# Mutating a minibinder against interleukin-22 receptor subunit alpha-2

A helical tryptophan marked this site on interleukin-22 receptor subunit alpha-2, with a leucine beside it and several glutamates and an arginine nearby.

Target sequence: LLPNHAHSPLEIVHYLPLTLPFSLYLNSPIDLRESLKVQRVEFQSFNLQSILHWLPGSAFTHNNTVYFVQYKISHGIPPLYYSFEYGQKEWTNKEECWGIYEIFCDLTNETSDVEEPYYGRVKATSAHIHTPWSMTKRFSPWLETKIGPPSISVIQSGRSIQLILQAPNSPYKDRKGRNKSLKDYYDLIYRVFIINNSQDMKRKLYEGTNEKIEMDIKPGANYCVAAEMYLFELNRSSESTEICTFKIQRNGMYI

Starting minibinder, 91 residues: SKNQEYAKDKLADLKIMVFKSRKALEKNGEGEEYKKLLEEIKKGFKELKEFVKENKKELKEVVKEKAKQLGELNEEEKKELEELLEIVEEE

Predicted structure:
């Protein structure tokens, strides 16, 4: 019971050490291009740093495969019946990712208009075979980036602790060469929780935009605080940063 | 499915237009650019509602999931979203 017609059982001269039927070689040019086509092409974006990633094709050969990256900005959603044109015009080469061995390509600078959607695509060349392009889904940096947690600094003054919170930075710089805060791109608030390790309890201490929060220290108490960013526009929370203050013994003495 | 991907992309465009409208509002108040963006948002919702009407069962879950991800909307945008949700719940 043979399941396919494309596998006619004729042996032929073999130049590769394959154990497969010879029909594979008789149909190989198109099938091999598809088997070498890169897989799972996607943007992975963190704090608006957007990096294109992919996986090698299923017939990957380690030492002879290089990759080529293109990108383009999307101008609105195409009509359903025009969607294939995104693969056919006005793609831009990413020169730094032209003939590379890596399976990722940093496109942060090319996606700096974060409110615009983009596509990326990748092809491979292996053993003189050029694969078709593999394309991402539509990618919108502002919508899809993962926001990192805020930083927490602790300043102790007597019996009080001041928590200093700082939202994450984007990779983009202002005129003075400093990274612009993600607060420039989103309406962000801080959510701060106090954690009692002995009771495994977590309570909200603060929610708001203030970067400086005062709290009193009880002698002998152990505190952990966690903070996260909340994005109002997208109804999403970041992961948390956690910092623990060990108990203060007499008169502010620490170890 | 192609219909699900189109709906997802349309909702993403709506979110982006809302974001742009907020930037315009902050920059220049309720000027011409802001008002133009609000009209485009309204048009976008209208187009999506018509598309969803023809594909209700297929798109119900996608629309409901993406609606949760729209975040903070103004009152007009909330009204448009409620109408969209009513369409997918009708059958």
């Amino acid at each position: 019971l043979l399941p396919n017609h494309a596998h006619s059982p004729l042996e032929i001269v073999h130049y590769l050490p394959l154990t497969l039927p010879f029909s594979l070689y008789l149909n190989s040019p198109i099938d091999l291009r598809e088997s070498l086509k890169v897989q799972r092409v996607e943007f992975q974006s963190f704090n608006l740093q957007s990096i294109l990633h992919w996986l090698p094709g299923s017939a990957f050969t380690h030492n002879n495969t290089v990759y080529f990256v293109q990108y383009k900005i999307s101008h609105g959603i195409p009509p359903l019946y025009y969607s294939f044109e995104y693969g056919q015009k006005e793609w831009t080469n990413k020169e730094e990712c032209w003939g590379i061995y890596e399976i990722f390509c940093d496109l942060t600078n090319e996606t700096s208009d974060v409110e615009e959607p983009y596509y990326g695509r990748v092809k491979a060349t292996s053993a003189h075979i050029h694969t078709p392009w593999s394309m991402t889904k539509r990618f919108s940096p502002w919508l899809e980036t993962k926001i990192g947690p805020p930083s927490i600094s602790v300043i102790q003054s007597g019996r009080s602790i001041q928590l200093i919170l700082q939202a994450p930075n984007s990779p983009y710089k202002d005129r003075k060469g400093r990274n612009k805060s993600l607060k420039d791109y989103y309406d962000l608030i801080y959510r701060v929780f106090i954690i009692n390790n002995s009771q495994d309890m977590k309570r909200k201490l603060y929610e708001g935009t203030n970067e400086k929060i005062e709290m009193d220290i009880k002698p002998g108490a152990n505190y952990c605080v966690a903070a996260e960013m909340y994005l109002f526009e997208l109804n999403r929370s970041s992961e948390s940063t956690e910092i623990c203050t060990f108990k203060i013994q007499r008169n502010g003495m620490y170890i | 499915s192609k219909n699900q991907e189109y709906a997802k992309d349309k909702l993403a465009d709506l979110k982006i237009m809302v974001f742009k409208s907020r930037k315009a509002l902050e920059k220049n108040g309720e000027g011409e650019e802001y008002k133009k963006l609000l009209e485009e948002i309204k048009k976008g919702f209208k187009e999506l509602k018509e598309f969803v009407k023809e594909n209700k069962k297929e798109l119900k879950e996608v629309v409901k999931e993406k609606a949760k991800q729209l975040g903070e909307l103004n009152e007009e945008e909330k009204k448009e979203l409620e109408e969209l949700l009513e369409i997918v719940e009708e059958e």

All structures and binding outcomes here came from a model, and none was measured. Each design was built on, and compared with, the best so far, called the incumbent.

## Design 1: I16Q and K20M

On the binder's first helix, I16 lay against target E115 and L143, while K20 touched E115 and formed a salt bridge with E116. I read the prediction for I16Q with K20M as a large loss for binding. The model could not place this variant reliably. Lost hydrophobic contact, lost charge pairing or both may have been responsible.

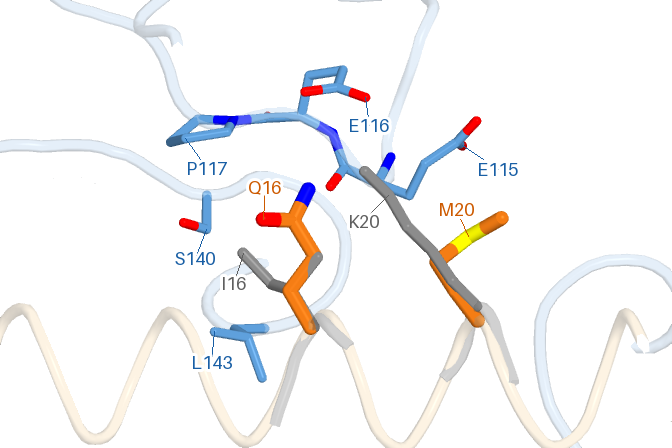
I16Q and K20M laid onto the earlier pose, with old side chains gray, new ones orange, and target residues, including E115, E116 and L143, blue. These views use one predicted model apiece and draw its polar contacts as dashes; the discussion ignores those that don't recur across predictions.

## Design 2: D13Y

Binder D13, on the same helix, formed a salt bridge with target R138. Given D13Y, the model expected diminished binding. No dependable pose emerged, perhaps because a bulky, neutral ring fitted poorly beside the arginine.

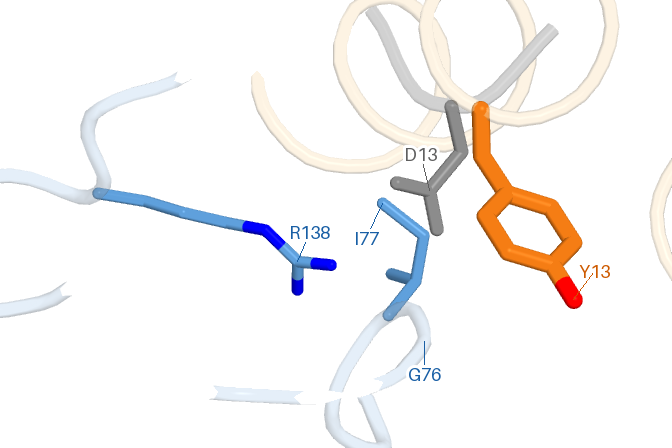
D13Y beside target G76, I77 and R138.

## Design 3: D13I

D13I replaced that same partner of target R138 with a branched hydrocarbon. This binder was predicted to stick far worse than the incumbent. Its placement was uncertain, but isoleucine's inability to hydrogen-bond through its side chain offered a plausible reason.

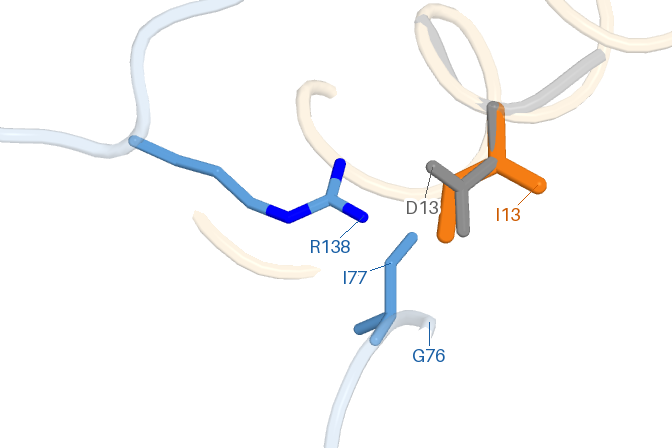
D13I laid onto the earlier pose, near target G76, I77 and R138.

## Design 4: E5R and D9P

Early in the first helix, binder E5 grazed target K137, and D9 rested against target R138. E5R with D9P likely made a much looser binder, according to the model. The pose was unresolved. Proline may have distorted the helix, or arginine may have repelled K137.

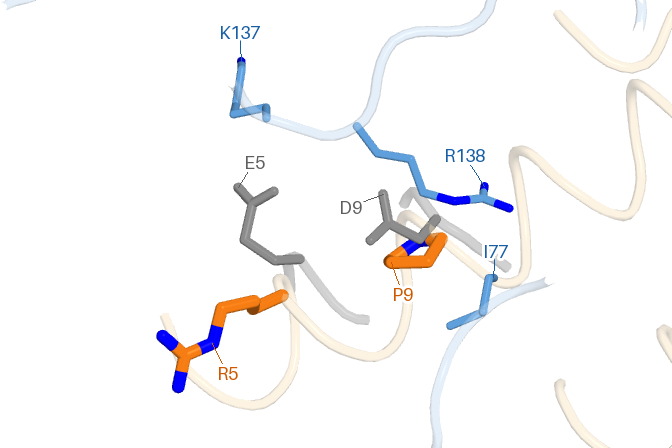
E5R and D9P laid onto the earlier pose, near target I77, K137 and R138.

## Design 5: F19L

The ring of binder F19 leaned on target E115 and W142. As I saw it, F19L was a non-event for predicted binding. In a shifted pose, leucine met target W142 and E233, and binder Y6 reached target P79. These contacts may have offset the missing ring, and the starting design remained the incumbent.

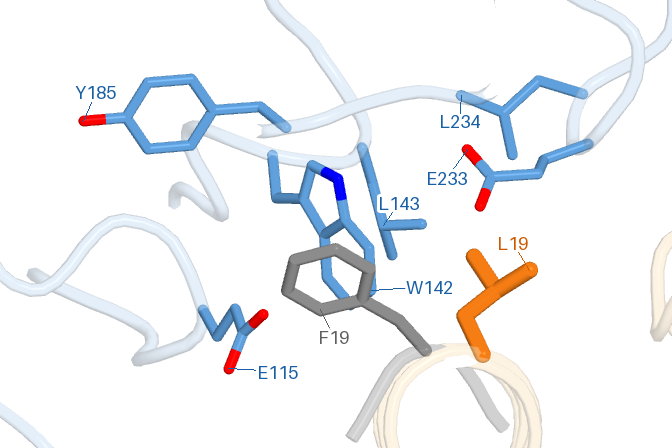
F19L among target E115, W142, L143 and E233.

## Design 6: A12D

Binder A12, in the first helix, only brushed target L143. With A12D, the model expected improved binding. The pose shifted, aspartate settled against L143, and binder I16 gained contact with target W142. Closer packing apparently outweighed the nearby negative charge of target E144. A12D was carried forward.

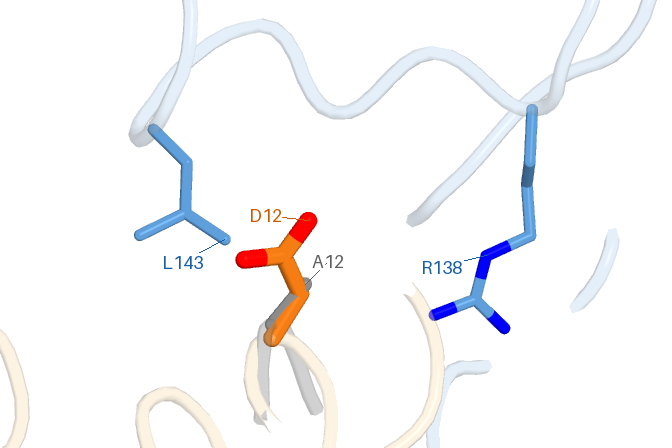
A12D beside target R138 and L143.

## Design 7: D9G and K43R

Binder D9 now held target R138 through packing, a salt bridge and a backbone hydrogen bond; K43, on the second helix, had no lasting target contact. The binder bearing D9G and K43R was predicted to stick worse than the incumbent.

Glycine only skimmed target I77 and R138, and R43 found no steady partner. Binder E5 lost target K137, while binder K23 switched its salt bridge from target E115 to D187. I suspected the weakened hold on R138, although the mutations were not separated.

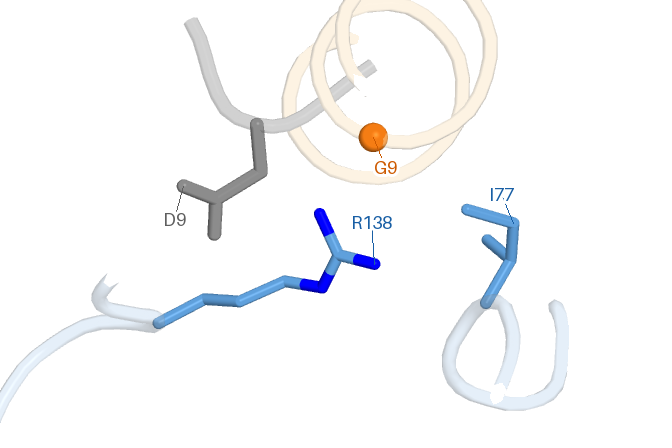
D9G beside target I77 and R138.

## Design 8: D12W and D13Q

Binder D12 sat against target L143, and D13 paired with target R138. D12W with D13Q likely loosened binding greatly, by the model's estimate. No trustworthy pose was found. Crowding by tryptophan and loss of the salt bridge were both possible causes.

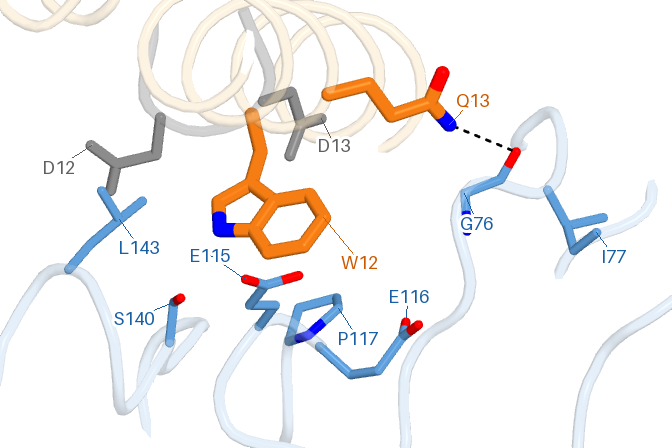
D12W and D13Q among target I77, E115, S140 and L143.

## Design 9: D13I

D13I again replaced the aspartate bridging to target R138, this time with A12D present. I took the computed result as a large loss for binding. The binder again lacked a reliable placement, suggesting that a hydrocarbon suited this position in neither background.

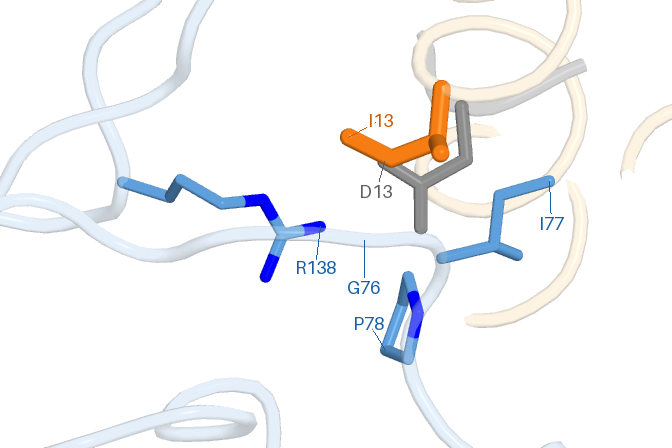
D13I beside target G76, I77, P78 and R138.

## Design 10: D12F

Binder D12 touched target L143, close to E144. Given D12F, the model expected sharply diminished binding. It offered no credible pose. Although phenylalanine often pairs well with leucine, the results with alanine, aspartate and tryptophan also fitted a space too small for a ring.

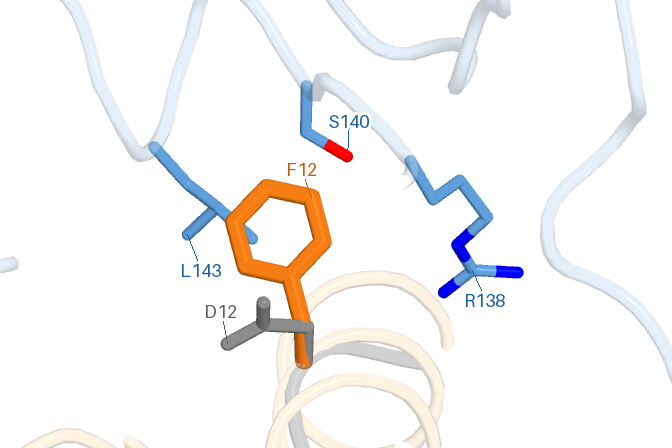
D12F laid onto the earlier pose, near target R138, S140 and L143.

## Design 11: K8L and I16Y

Binder K8 formed a salt bridge with target E144, and I16 nestled against target W142 and L143. With K8L and I16Y, the binder was predicted to stick far worse than the incumbent. Its position was uncertain. Leucine removed a charge, and tyrosine may have overfilled the hydrophobic patch; either could have mattered.

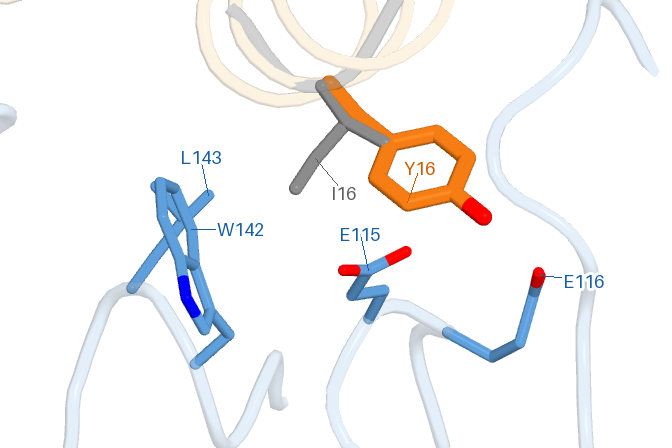
I16Y laid onto the earlier pose, near target E115, E116, W142 and L143.

## Design 12: F19H

In the incumbent, binder F19 contacted target W142 and E233. F19H likely made a tighter binder, the model indicated. Histidine lay against target W142 and E115 and hydrogen-bonded to E115 and E233. Its polar ring probably satisfied the glutamates as neither phenylalanine nor leucine could. F19H joined A12D in the incumbent.

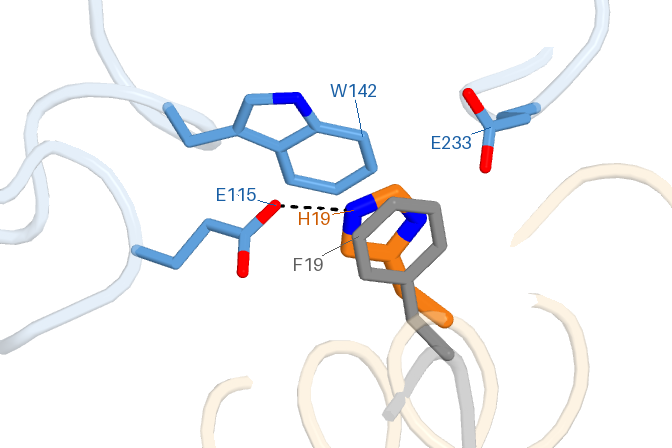
F19H among target E115, W142 and E233.

## Design 13: K15W

Binder K15, on the first helix, ran alongside target L143 and L234 and hydrogen-bonded to the backbone of E233. To my eye, K15W left predicted binding about level. Tryptophan kept that bond but lost the packing, while binder G71 gained a backbone hydrogen bond with E233. The changes may have cancelled, and K15 stayed.

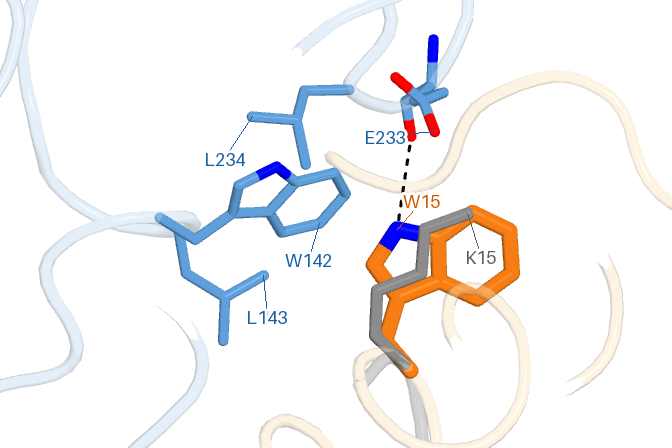
K15W near target W142, L143, E233 and L234, with the old binder laid onto the new pose.

## Design 14: E26K and L70F

Neither binder E26, in the first helix, nor L70, in a loop, touched the target consistently. Given E26K and L70F, the model expected improved binding.

K26 had no steady partner, and F70 only grazed target E233 and N235. Binder H19 gained packing against E233 and G71 bonded to it backbone to backbone, while binder K15 lost its E233 bond and L234 contact. A resettled loop or better charge balance near the acidic site might have helped, but the contacts singled out neither mutation. Both were carried forward.

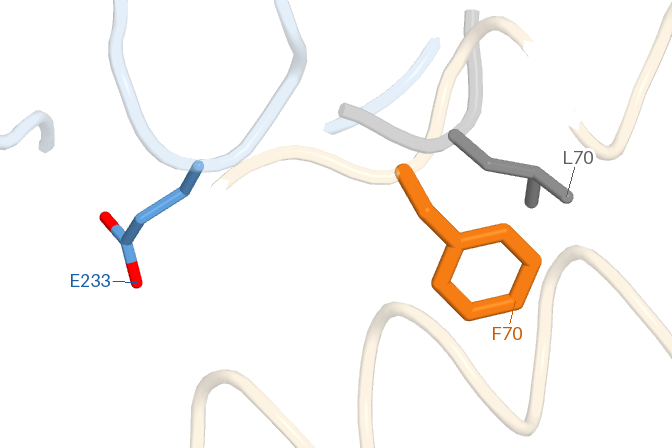
L70F beside target E233.

## Design 15: E72V

Binder loop residue E72 made glancing contact with target F232. The binder bearing E72V was predicted to stick about as well as the incumbent. Valine pressed against F232, but binder H19 lost its packing with target E233, possibly an even trade. E72 stayed.

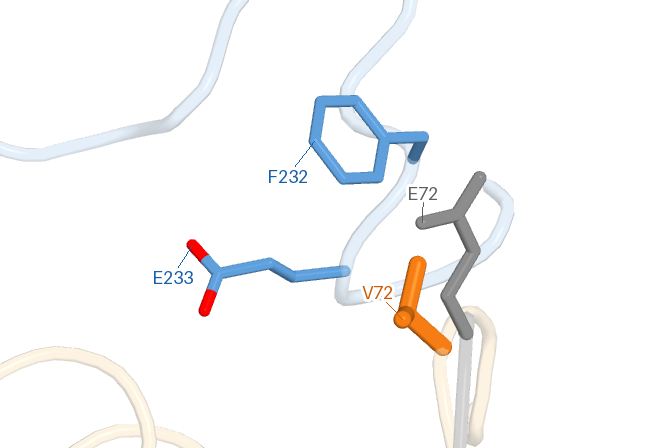
E72V beside target F232 and E233.

## Design 16: D13S

Binder D13 rested on target I77 and bridged to R138. D13S likely made the modelled binder neither tighter nor looser. Serine hydrogen-bonded to R138, binder D9 lost its salt bridge to that arginine, and binder E72 settled against target F232. A small polar group apparently sufficed where tyrosine and isoleucine had not. The incumbent was kept.

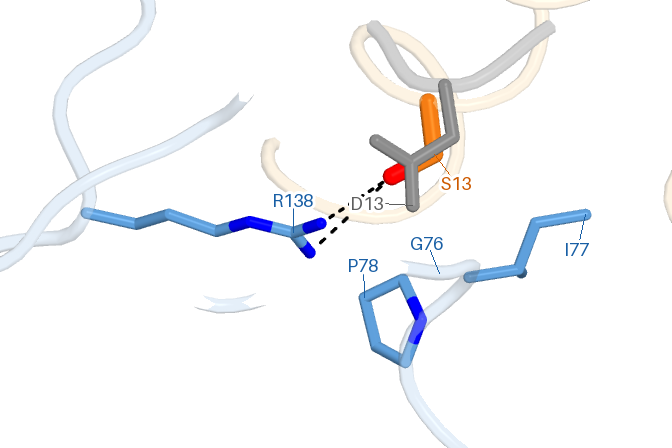
D13S beside target G76, I77, P78 and R138.

## The final design and what the predictions favored

Design 14 was the overall best, carrying A12D, F19H, E26K and L70F. Its predicted binding was far better than the start's, and its interface was modelled with confidence.

Final sequence: SKNQEYAKDKLDDLKIMVHKSRKALKKNGEGEEYKKLLEEIKKGFKELKEFVKENKKELKEVVKEKAKQFGELNEEEKKELEELLEIVEEE

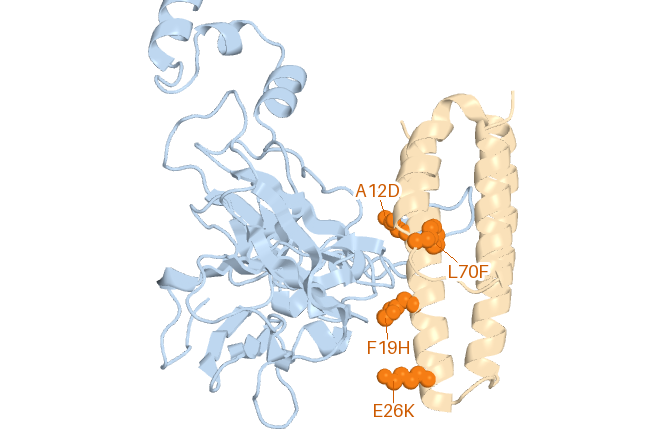
The final complex, with the target pale blue, the binder pale orange, and the side chains of A12D, F19H, E26K and L70F as orange spheres.

The predictions favored an interface carried by the binder's first helix. Target R138 was best served by aspartate at binder position 9 and a small hydrogen-bonding residue, aspartate or serine, at 13. Aspartate at 12 and isoleucine at 16 covered target L143, with I16 also reaching W142. Histidine at 19 combined ring packing with hydrogen bonds to target E115 and E233, and lysines at 20 and 23 paired with target E116 and E115. Beyond that helix, binder K68 and G71 added backbone hydrogen bonds to target N235 and E233.

The predictions disfavored large rings at 12, and tyrosine or isoleucine at 13. They also argued against replacing binder D9, I16 or K20, although that evidence, like the support for K26 and F70, came only from paired mutations.